# A minibinder for a Devosia glycosyl transferase family 28 protein

The starting design is a 63-residue minibinder that lays two helices against a largely helical patch of its target, a glycosyl transferase family 28 C-terminal domain-containing protein from Devosia sp. Nothing here has been tested at the bench; structures and binding effects alike are computed.

Target sequence, possibly a single domain: MILLCVGNLHPFNRLVRAVDMWAINNPGTKIFAQIGQTEFSPDNIDSIKDFPTDEAREEKFKMADLLVCDLSIDLLLLASKNQLPVLALPRLSIFGEESGIAQTNLAEHLLSDDFIRIARDEAELQTMLSLPRKPLNSTADNKPNSLKNNLIQTIREAG

Starting binder: SREMTLAELIEEVLTELRDRARARLERLYAEGRGDDDPEVRPARRAEDTADSLWAEFRRAQRR

In silico complex, binder last:
């Protein structure tokens, strides 16, 4: 199951629409969405506005094999806690998307790896949605995230 | 640790963003530039953005 979550502070029509459109051509894939303040109402996926309880949200996070979301820190930390792979689309200020400057800055310093993939746009998001997903217990196969660690160390030394 | 969680990676990135933003702003003020300077305003926004991300991170950790 793919879980789509939008941070509850602001609408994210571009993300929800992109996933809804992808679902048209992928009817065998189960998608559940929490769309928050998003005005766009998806036609091709099951959705709710908000989870009624933290327990209901945690149940969906445990059932999912992929989280699709914006670069909301709350969602990323919850995914990390549940060892849930992330495919993220950053909010962008050029589209009038609130928090776009903050999410762009975060995106520039996070690199895609086995645990988080960051799509630059809707087309790349849809391409990444079609890629094979890792098993839920990927820590059993884990190698150190040496590329991310080397990049973070390089940034620190350059700054 | 040998393996970083996503949470640990985010914290390190947020630390770096904040440190860079503060260093940039401090350098501009050390050059004698004021708050109305066209280079200072973007630097102040960058610091505000980094502080906002930290506030979000700290709130998320308490849940």
């Amino acid at each position: 199951m793919i879980l789509l979550c939008v941070g509850n502070l602001h609408p994210f029509n571009r993300l929800v629409r992109a996933v809804d459109m992808w679902a048209i051509n992928n009817p065998g894939t189960k998608i559940f969405a929490q769309i928050g303040q998003t005005e766009f109402s998806p036609d091709n996926i099951d959705s709710i506005k908000d989870f009624p309880t933290d327990e209901a949200r945690e149940e969906k996070f445990k059932m999912a094999d992929l989280l699709v979301c914006d670069l909301s820190i709350d969602l990323l930390l919850l995914a990390s806690k549940n060892q849930l792979p992330v495919l993220a689309l950053p909010r962008l200020s050029i589209f009038g998307e609130e928090s776009g400057i903050a999410q762009t800055n975060l995106a520039e310093h996070l690199l895609s790896d086995d645990f988080i993939r960051i799509a630059r746009d809707e087309a790349e998001l849809q391409t990444m949605l079609s890629l094979p997903r890792k098993p839920l217990n990927s820590t059993a196969d884990n190698k150190p995230n040496s590329l991310k660690n080397n990049l973070i160390q390089t940034i620190r030394e350059a700054g | 640790s040998r393996e970083m969680t996503l949470a640990e990676l985010i914290e390190e990135v947020l630390t770096e963003l904040r440190d860079r933003a503060r260093a940039r702003l401090e350098r501009l003020y050390a050059e004698g530039r004021g708050d109305d300077d066209p280079e200072v305003r973007p630097a102040r926004r960058a610091e505000d953005t980094a502080d906002s991300l930290w506030a979000e991170f700290r709130r998320a950790q308490r849940r």

The binder's first helix presents a nonpolar stripe to target residues including Ile73, Leu76, His109, Leu110 and Ile116. Its second helix covers target Ile73, Leu77, Ile101 and Ala102. At the edges, binder Arg20 hydrogen-bonds to target His109, and binder Arg63 pairs with target Asp74. Each candidate makes substitutions in the baseline, the best binder so far.

Candidate 1. E56D and A60I alter the second helix. Glu56 lies against target Ile73 and hydrogen-bonds to its backbone, while Ala60 meets target Asp74 and Leu77. The pair merits attention because it is predicted to impair binding severely. No reliable binding arrangement emerges. Aspartate may be too short, or isoleucine too bulky, but their effects cannot be separated.

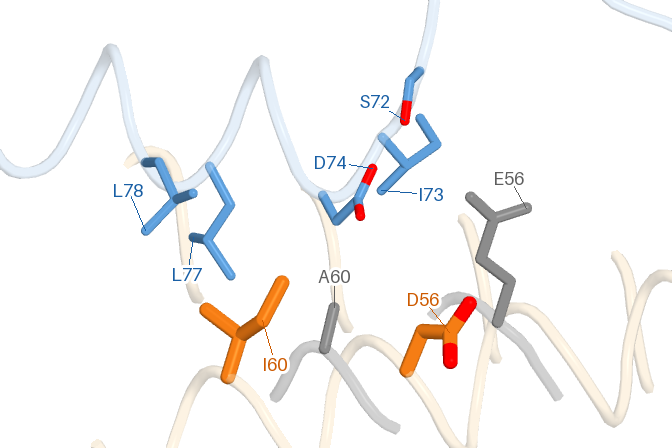
E56D and A60I near target Ile73, Asp74 and Leu77, with old side chains gray, new ones orange and target residues blue. Each close-up shows one of several predicted models, with close polar atoms joined by dashes; some don't hold up in repeat predictions, and the text doesn't count them.

Candidate 2. R20I replaces the arginine bonded to target His109, and T49V replaces a threonine resting on target Ile101 and Ala102. In the baseline, these substitutions seem unfavorable to predicted binding. The binder shifts, bringing Ile20 onto target Ile155 and Arg156, and Val49 onto target Asn105. Binder Leu14 and Leu53 leave target Ile73. The new contacts apparently fail to compensate for the displacement.

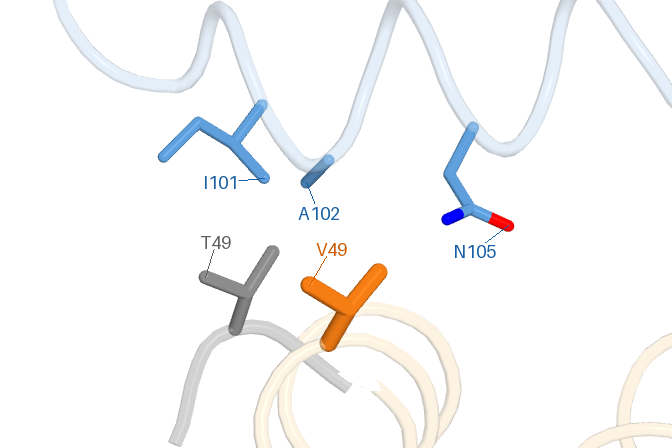
T49V beside target Ile101, Ala102 and Asn105.

Candidate 3. M4Q, L14F, F57V and Q61I come together. Leu14 and Phe57 both contact target Ile73, and Phe57 also covers target Leu77. Met4 and Gln61 only graze the target. What the set does, in the model, is reduce binding sharply. The binder cannot be placed with confidence. Enlarging one side chain while shrinking another may spoil the fit around target Ile73.

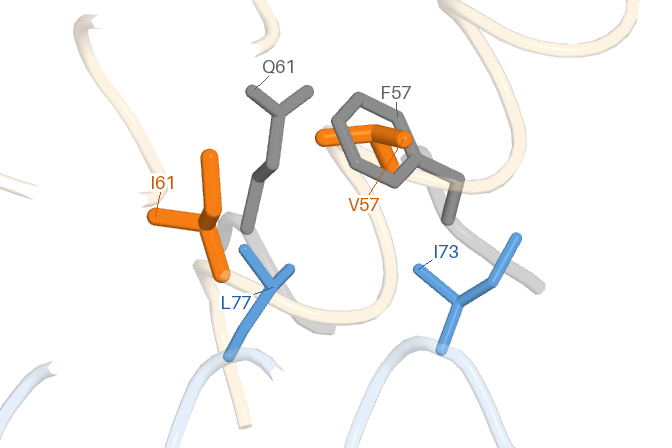
F57V and Q61I with target Ile73 and Leu77.

Candidate 4. E3N changes a loop residue with no lasting contact, L9E a leucine against target Leu110 and Lys148, and L17M a leucine against target His109. Adding them is expected to make binding tighter, and they enter the baseline. Glu9 retains target Leu110, Met17 spans target Asn105 and His109, and binder Leu53 gains target Leu106. Some packing on target Ile73 is lost, as is the hydrogen bond from binder Arg20. Methionine's longer reach may help, though its effect is not isolated.

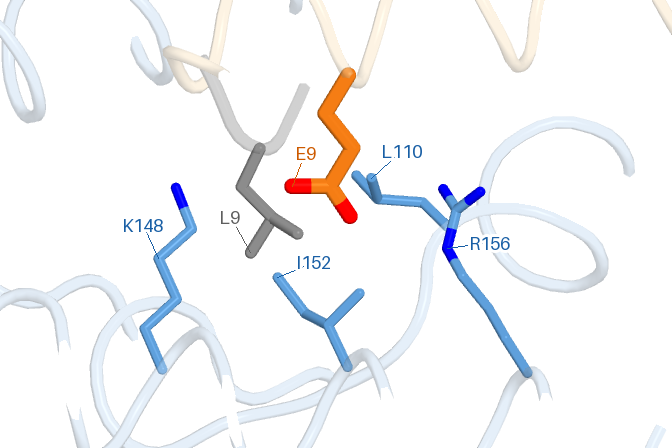
L9E among target Leu110, Lys148, Ile152 and Arg156.

Candidate 5. L6M and I10L modify the first helix. Leu6 now sits on target Leu76, Ser80 and Ile116, whereas Ile10 only brushes the nearby nonpolar surface. The pair is of interest because it improves computed binding, and both substitutions are kept. Met6 contacts target Ser80, Phe115 and Ile116, Leu10 settles onto target Leu77 and Leu110, and binder Leu53 regains target Ile73. Leucine branches farther from the backbone than isoleucine and may fit better here, although Met6 could also contribute.

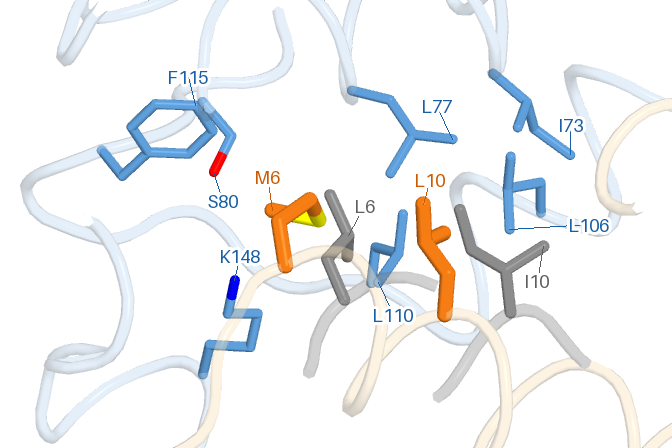
L6M and I10L with target Leu77, Ser80, Leu110 and Phe115.

Candidate 6. S1D, M4I and E16F change residues without stable target contacts, and L14M changes one that skims target Ile73 and Leu106. Placed in the baseline, the group appears unfavorable to modelled binding. Phe16 reaches target His109 and Ile155, binder Leu10 adds target Leu76 and Leu106, and Met14 remains marginal. These contacts do not explain the decline.

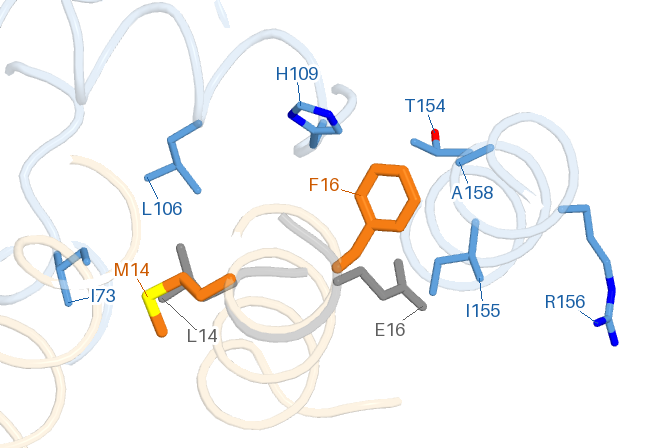
E16F and L14M near target Ile73, Leu106, His109 and Ile155.

Candidate 7. S1R and E12D alter uninvolved positions, L53M alters a leucine on target Ile73 and Ala102, and R63M replaces the salt-bridge partner of target Asp74. Their predicted effect is to reduce binding. The binder moves, Met53 lies on target Ala102 and Leu106, and Met63 finds no steady partner. Losing the charge pair or the Leu53 packing may be responsible.

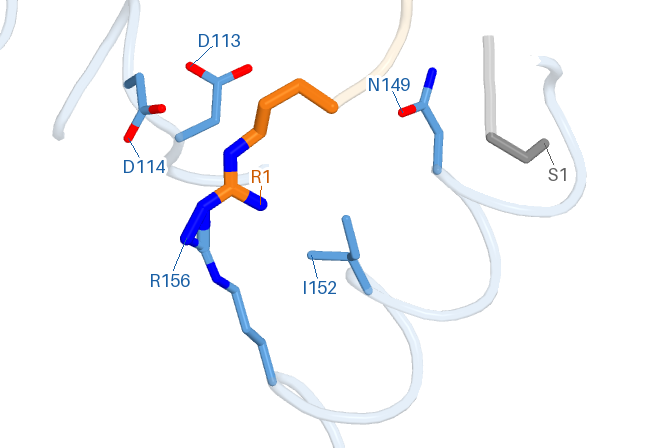
S1R near target Asp113 and Arg156, with the old binder laid onto the new pose.

Candidate 8. V13I, T49G and F57L all fall in the interface. Val13 touches target His109, Thr49 target Ile101 and Ala102, and Phe57 target Ile73 and Leu77. With these substitutions, predicted binding should be about the same, so the baseline stands. In a shifted arrangement, Ile13 adds target Leu110, Gly49 scarcely reaches target Ala102, and Leu57 gives up target Leu77, which binder Met6 picks up. Gains and losses plausibly cancel.

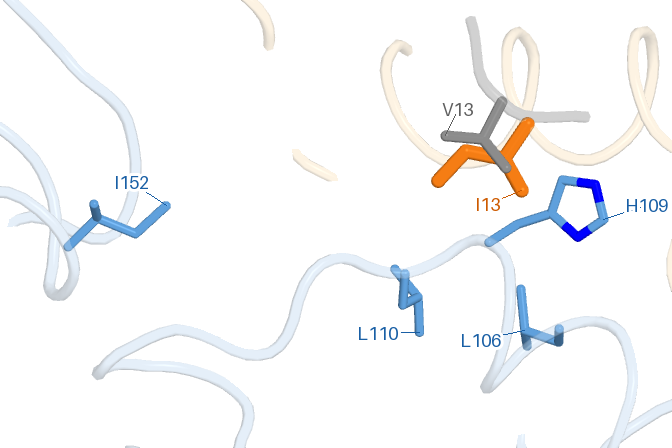
V13I beside target Leu106, His109 and Leu110.

Candidate 9. R2P replaces a loop arginine that grazes target Pro144, and T49S trims the threonine on target Ile101 and Ala102. The pair is worth examining because it hardly moves predicted binding, and it is not retained. Pro2 has no lasting contact, while Ser49 keeps target Ala102 and hydrogen-bonds to target Asn105. That bond may offset the lost packing.

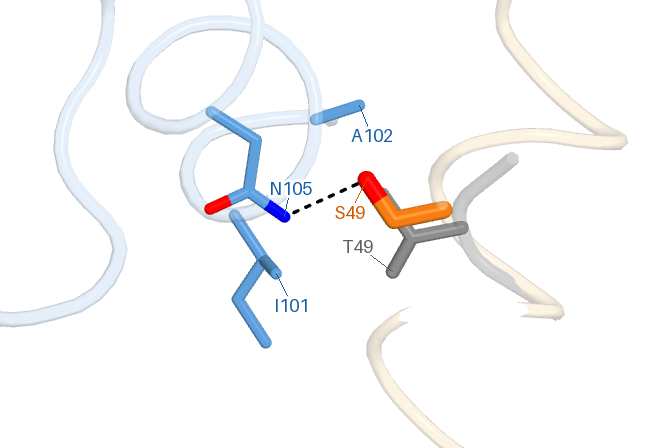
T49S with target Ile101, Ala102 and Asn105.

Candidate 10. S1N and T15I change residues outside the interface. M6L reverts the methionine on target Ser80, Phe115 and Ile116, and R20E reverses a charge in glancing contact with target His109. The set seems favorable to computed binding and becomes the baseline. Glu20 hydrogen-bonds to target His109, and Leu6 keeps target Ile116. Binder Ala7 gains a backbone hydrogen bond with target Ser80, and binder Leu10 gains target Ile73 and Leu76, although binder Glu56 loses its hydrogen bond. A carboxylate suits a histidine partner, but the credit may be shared.

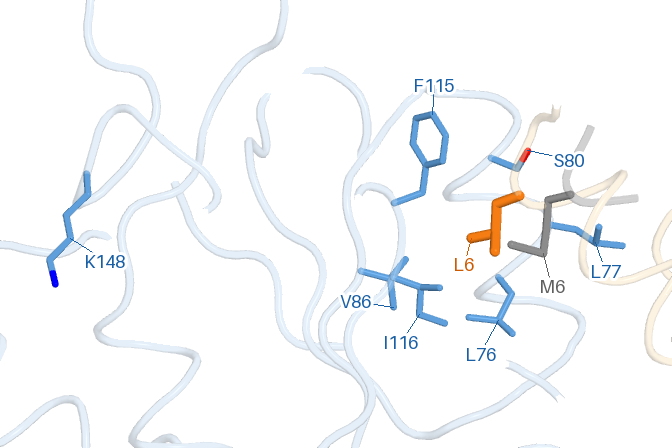
M6L among target Leu76, Ser80, Phe115 and Ile116.

Candidate 11. R33Y changes a loop residue with no steady partner, and F57L replaces the ring over target Ile73 and Leu77. What they do is greatly reduce predicted binding. Tyr33 stays unengaged, Leu57 holds only target Ile73, and the bond between binder Ala7 and target Ser80 disappears. The missing ring may matter, but F57L is tolerated in candidate 8, so any cost seems to depend on the surrounding sequence.

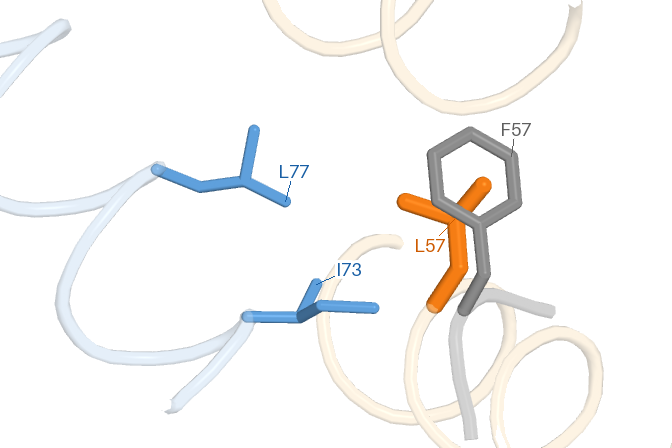
F57L with target Ile73 and Leu77, the old binder laid onto the new pose.

Candidate 12. R2K, A7I, E20Y and E56Y are combined. Arg2 is free of the target, Ala7 bonds to target Ser80, Glu20 bonds to target His109, and Glu56 lies on target Ile73 near Asp74. Adding these substitutions is expected to make binding much weaker. The model finds no dependable complex. Three larger side chains may crowd the interface.

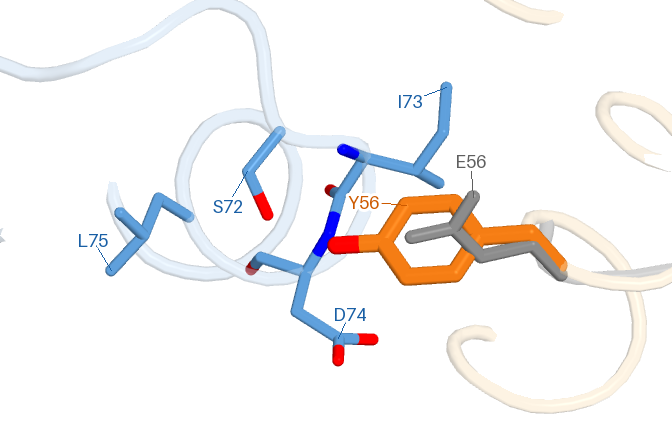
E56Y near target Ile73 and Asp74, with the variant laid onto the earlier pose.

Candidate 13. N1S, at the free terminus, accompanies V13I, T49G and F57L. Val13 now contacts target His109 and Leu110, Thr49 target Ala102, and Phe57 target Ile73 and Leu77. The combination deserves a look because it impairs modelled binding. Ile13 keeps the same partners, Gly49 and Leu57 surrender packing, and binder Ala7 loses its bond to target Ser80. The same trio is neutral in candidate 8, perhaps because isoleucine there adds a contact with target Leu110 that this baseline already has.

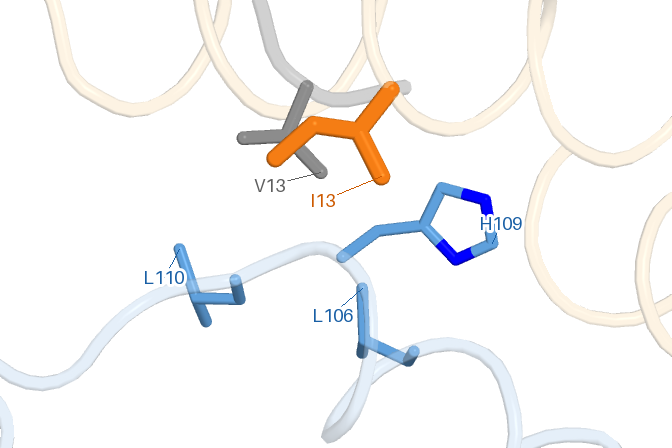
V13I against target Leu106, His109 and Leu110.

Candidate 14. M4L, L10Y, M17Y and R63K span the binder. Leu10 nestles among target Ile73, Leu76, Leu77 and Leu106, and Met17 covers target Asn105, Leu106 and His109. Met4 brushes target Phe115, and Arg63 lies near target Arg57. In the baseline, these substitutions appear strongly unfavorable to predicted binding. No trustworthy placement results. The tyrosines are the likeliest cause, since each brings a broad, polar-tipped ring to a closely packed site.

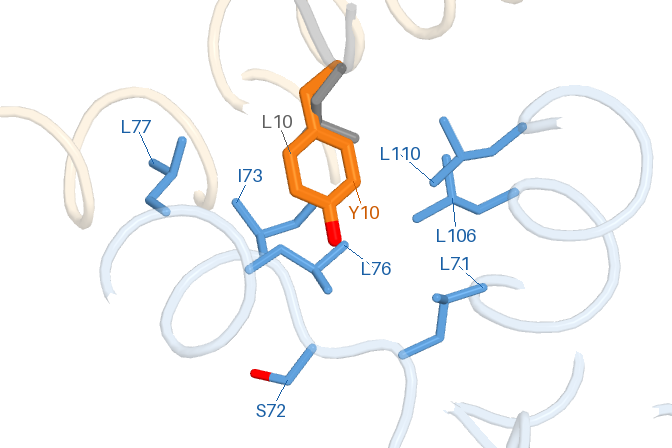
L10Y among target Ile73, Leu76, Leu77 and Leu106, with the variant laid onto the earlier pose.

Candidate 15. N1S, V13I and T49G recur, now with E20R. Asn1 is unengaged, Val13 meets target His109 and Leu110, Thr49 meets target Ala102, and Glu20 bonds to target His109. The computed effect is to reduce binding. The binder shifts, Arg20 has no steady partner, Ile13 keeps only target His109, and binder Ala7 releases target Ser80. New hydrogen bonds to target Ser72 and Ser93 apparently do not compensate. The result is consistent with a preference for Glu20, without proving it.

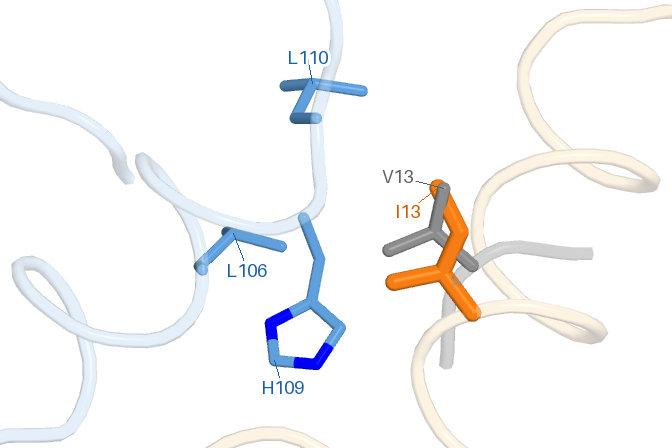
V13I near target Leu106, His109 and Leu110.

Candidate 16. R2Y changes a free loop residue, A7T the alanine bonded to target Ser80, M17N the methionine across target Asn105, Leu106 and His109, and A60N the alanine on target Asp74. Adding them should weaken predicted binding. Thr7 makes a further hydrogen bond to target Ser80, and both it and Asn60 reach target Leu77. Asn17 bonds to target Asn105 but leaves Leu106, while binder Leu10 loses target Ile73. Polar groups must shed water to pair, so the new bonds may not repay the lost nonpolar packing.

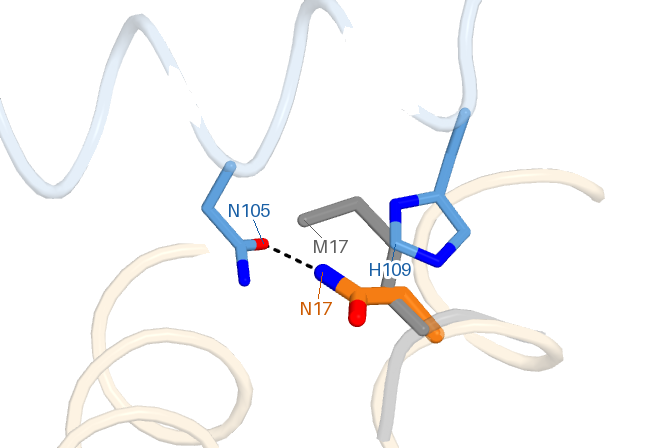
M17N with target Asn105 and His109, the old binder laid onto the new pose.

Candidate 17. L10I, M17A and E20L run along the first helix. They replace the leucine among target Ile73, Leu76, Leu77 and Leu106, the methionine on target Asn105, Leu106 and His109, and the glutamate bonded to that histidine. The set merits attention because it is predicted to impair binding greatly. The binder's position becomes uncertain. Altered branching, a shortened side chain and the loss of a hydrogen-bond acceptor could each contribute.

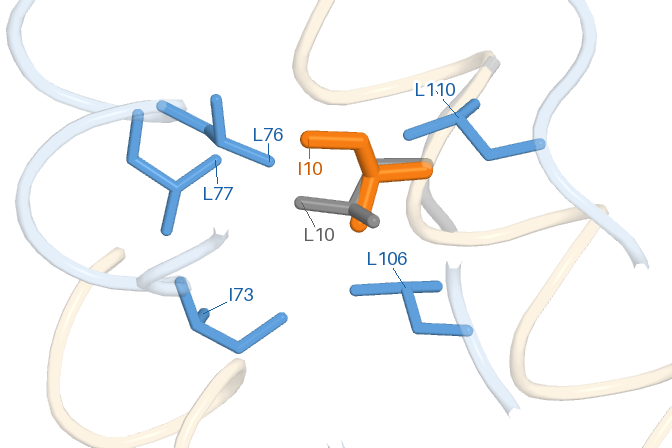
L10I among target Ile73, Leu76, Leu77 and Leu106, with the variant laid onto the earlier pose.

The best design is candidate 10, which has a confidently modelled interface and is predicted to bind far better than the start. It carries E3N, L9E and L17M from candidate 4, I10L from candidate 5, and its own S1N, T15I and R20E, with position 6 back at leucine.

Final binder: NRNMTLAEELEEVLIEMRDEARARLERLYAEGRGDDDPEVRPARRAEDTADSLWAEFRRAQRR

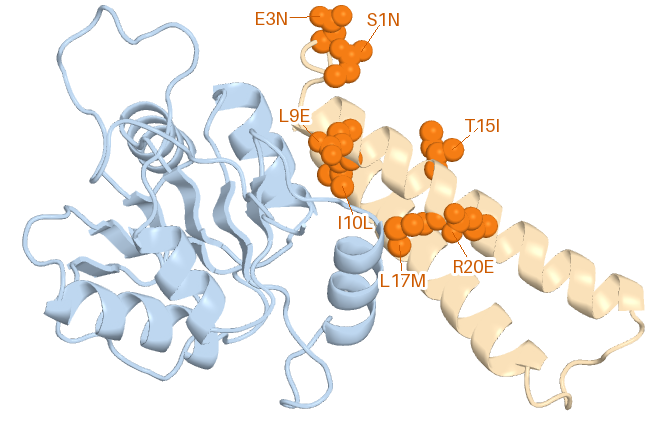
The final complex, with the target pale blue, the binder pale orange and side chains that differ from the start as orange spheres.

For this target, the predictions favor a fitted nonpolar face with polar contacts at its edges, although substitutions made in groups leave each preference an inference. On the binder's first helix, they favor leucine at 10 against target Ile73, Leu76, Leu77 and Leu106, flexible methionine at 17 across target Asn105, Leu106 and His109, and glutamate at 20 to pair with that histidine. Binder Leu6 covers target Ile116, and a small Ala7 sits with its backbone bond to target Ser80. Position 9 accepts glutamate, and valine suffices at 13.

On the second helix, the predictions favor keeping Leu53 and Phe57 around target Ile73, along with Glu56, a small Ala60, and threonine or possibly serine at 49. They disfavor combinations that put aromatic rings at binder positions 10, 14, 17, 20 or 56, or that shorten Met17, and usually those that shrink Phe57 or strip position 49 to glycine. Extra contacts at the rim are no substitute, in these models, for a close fit at the center.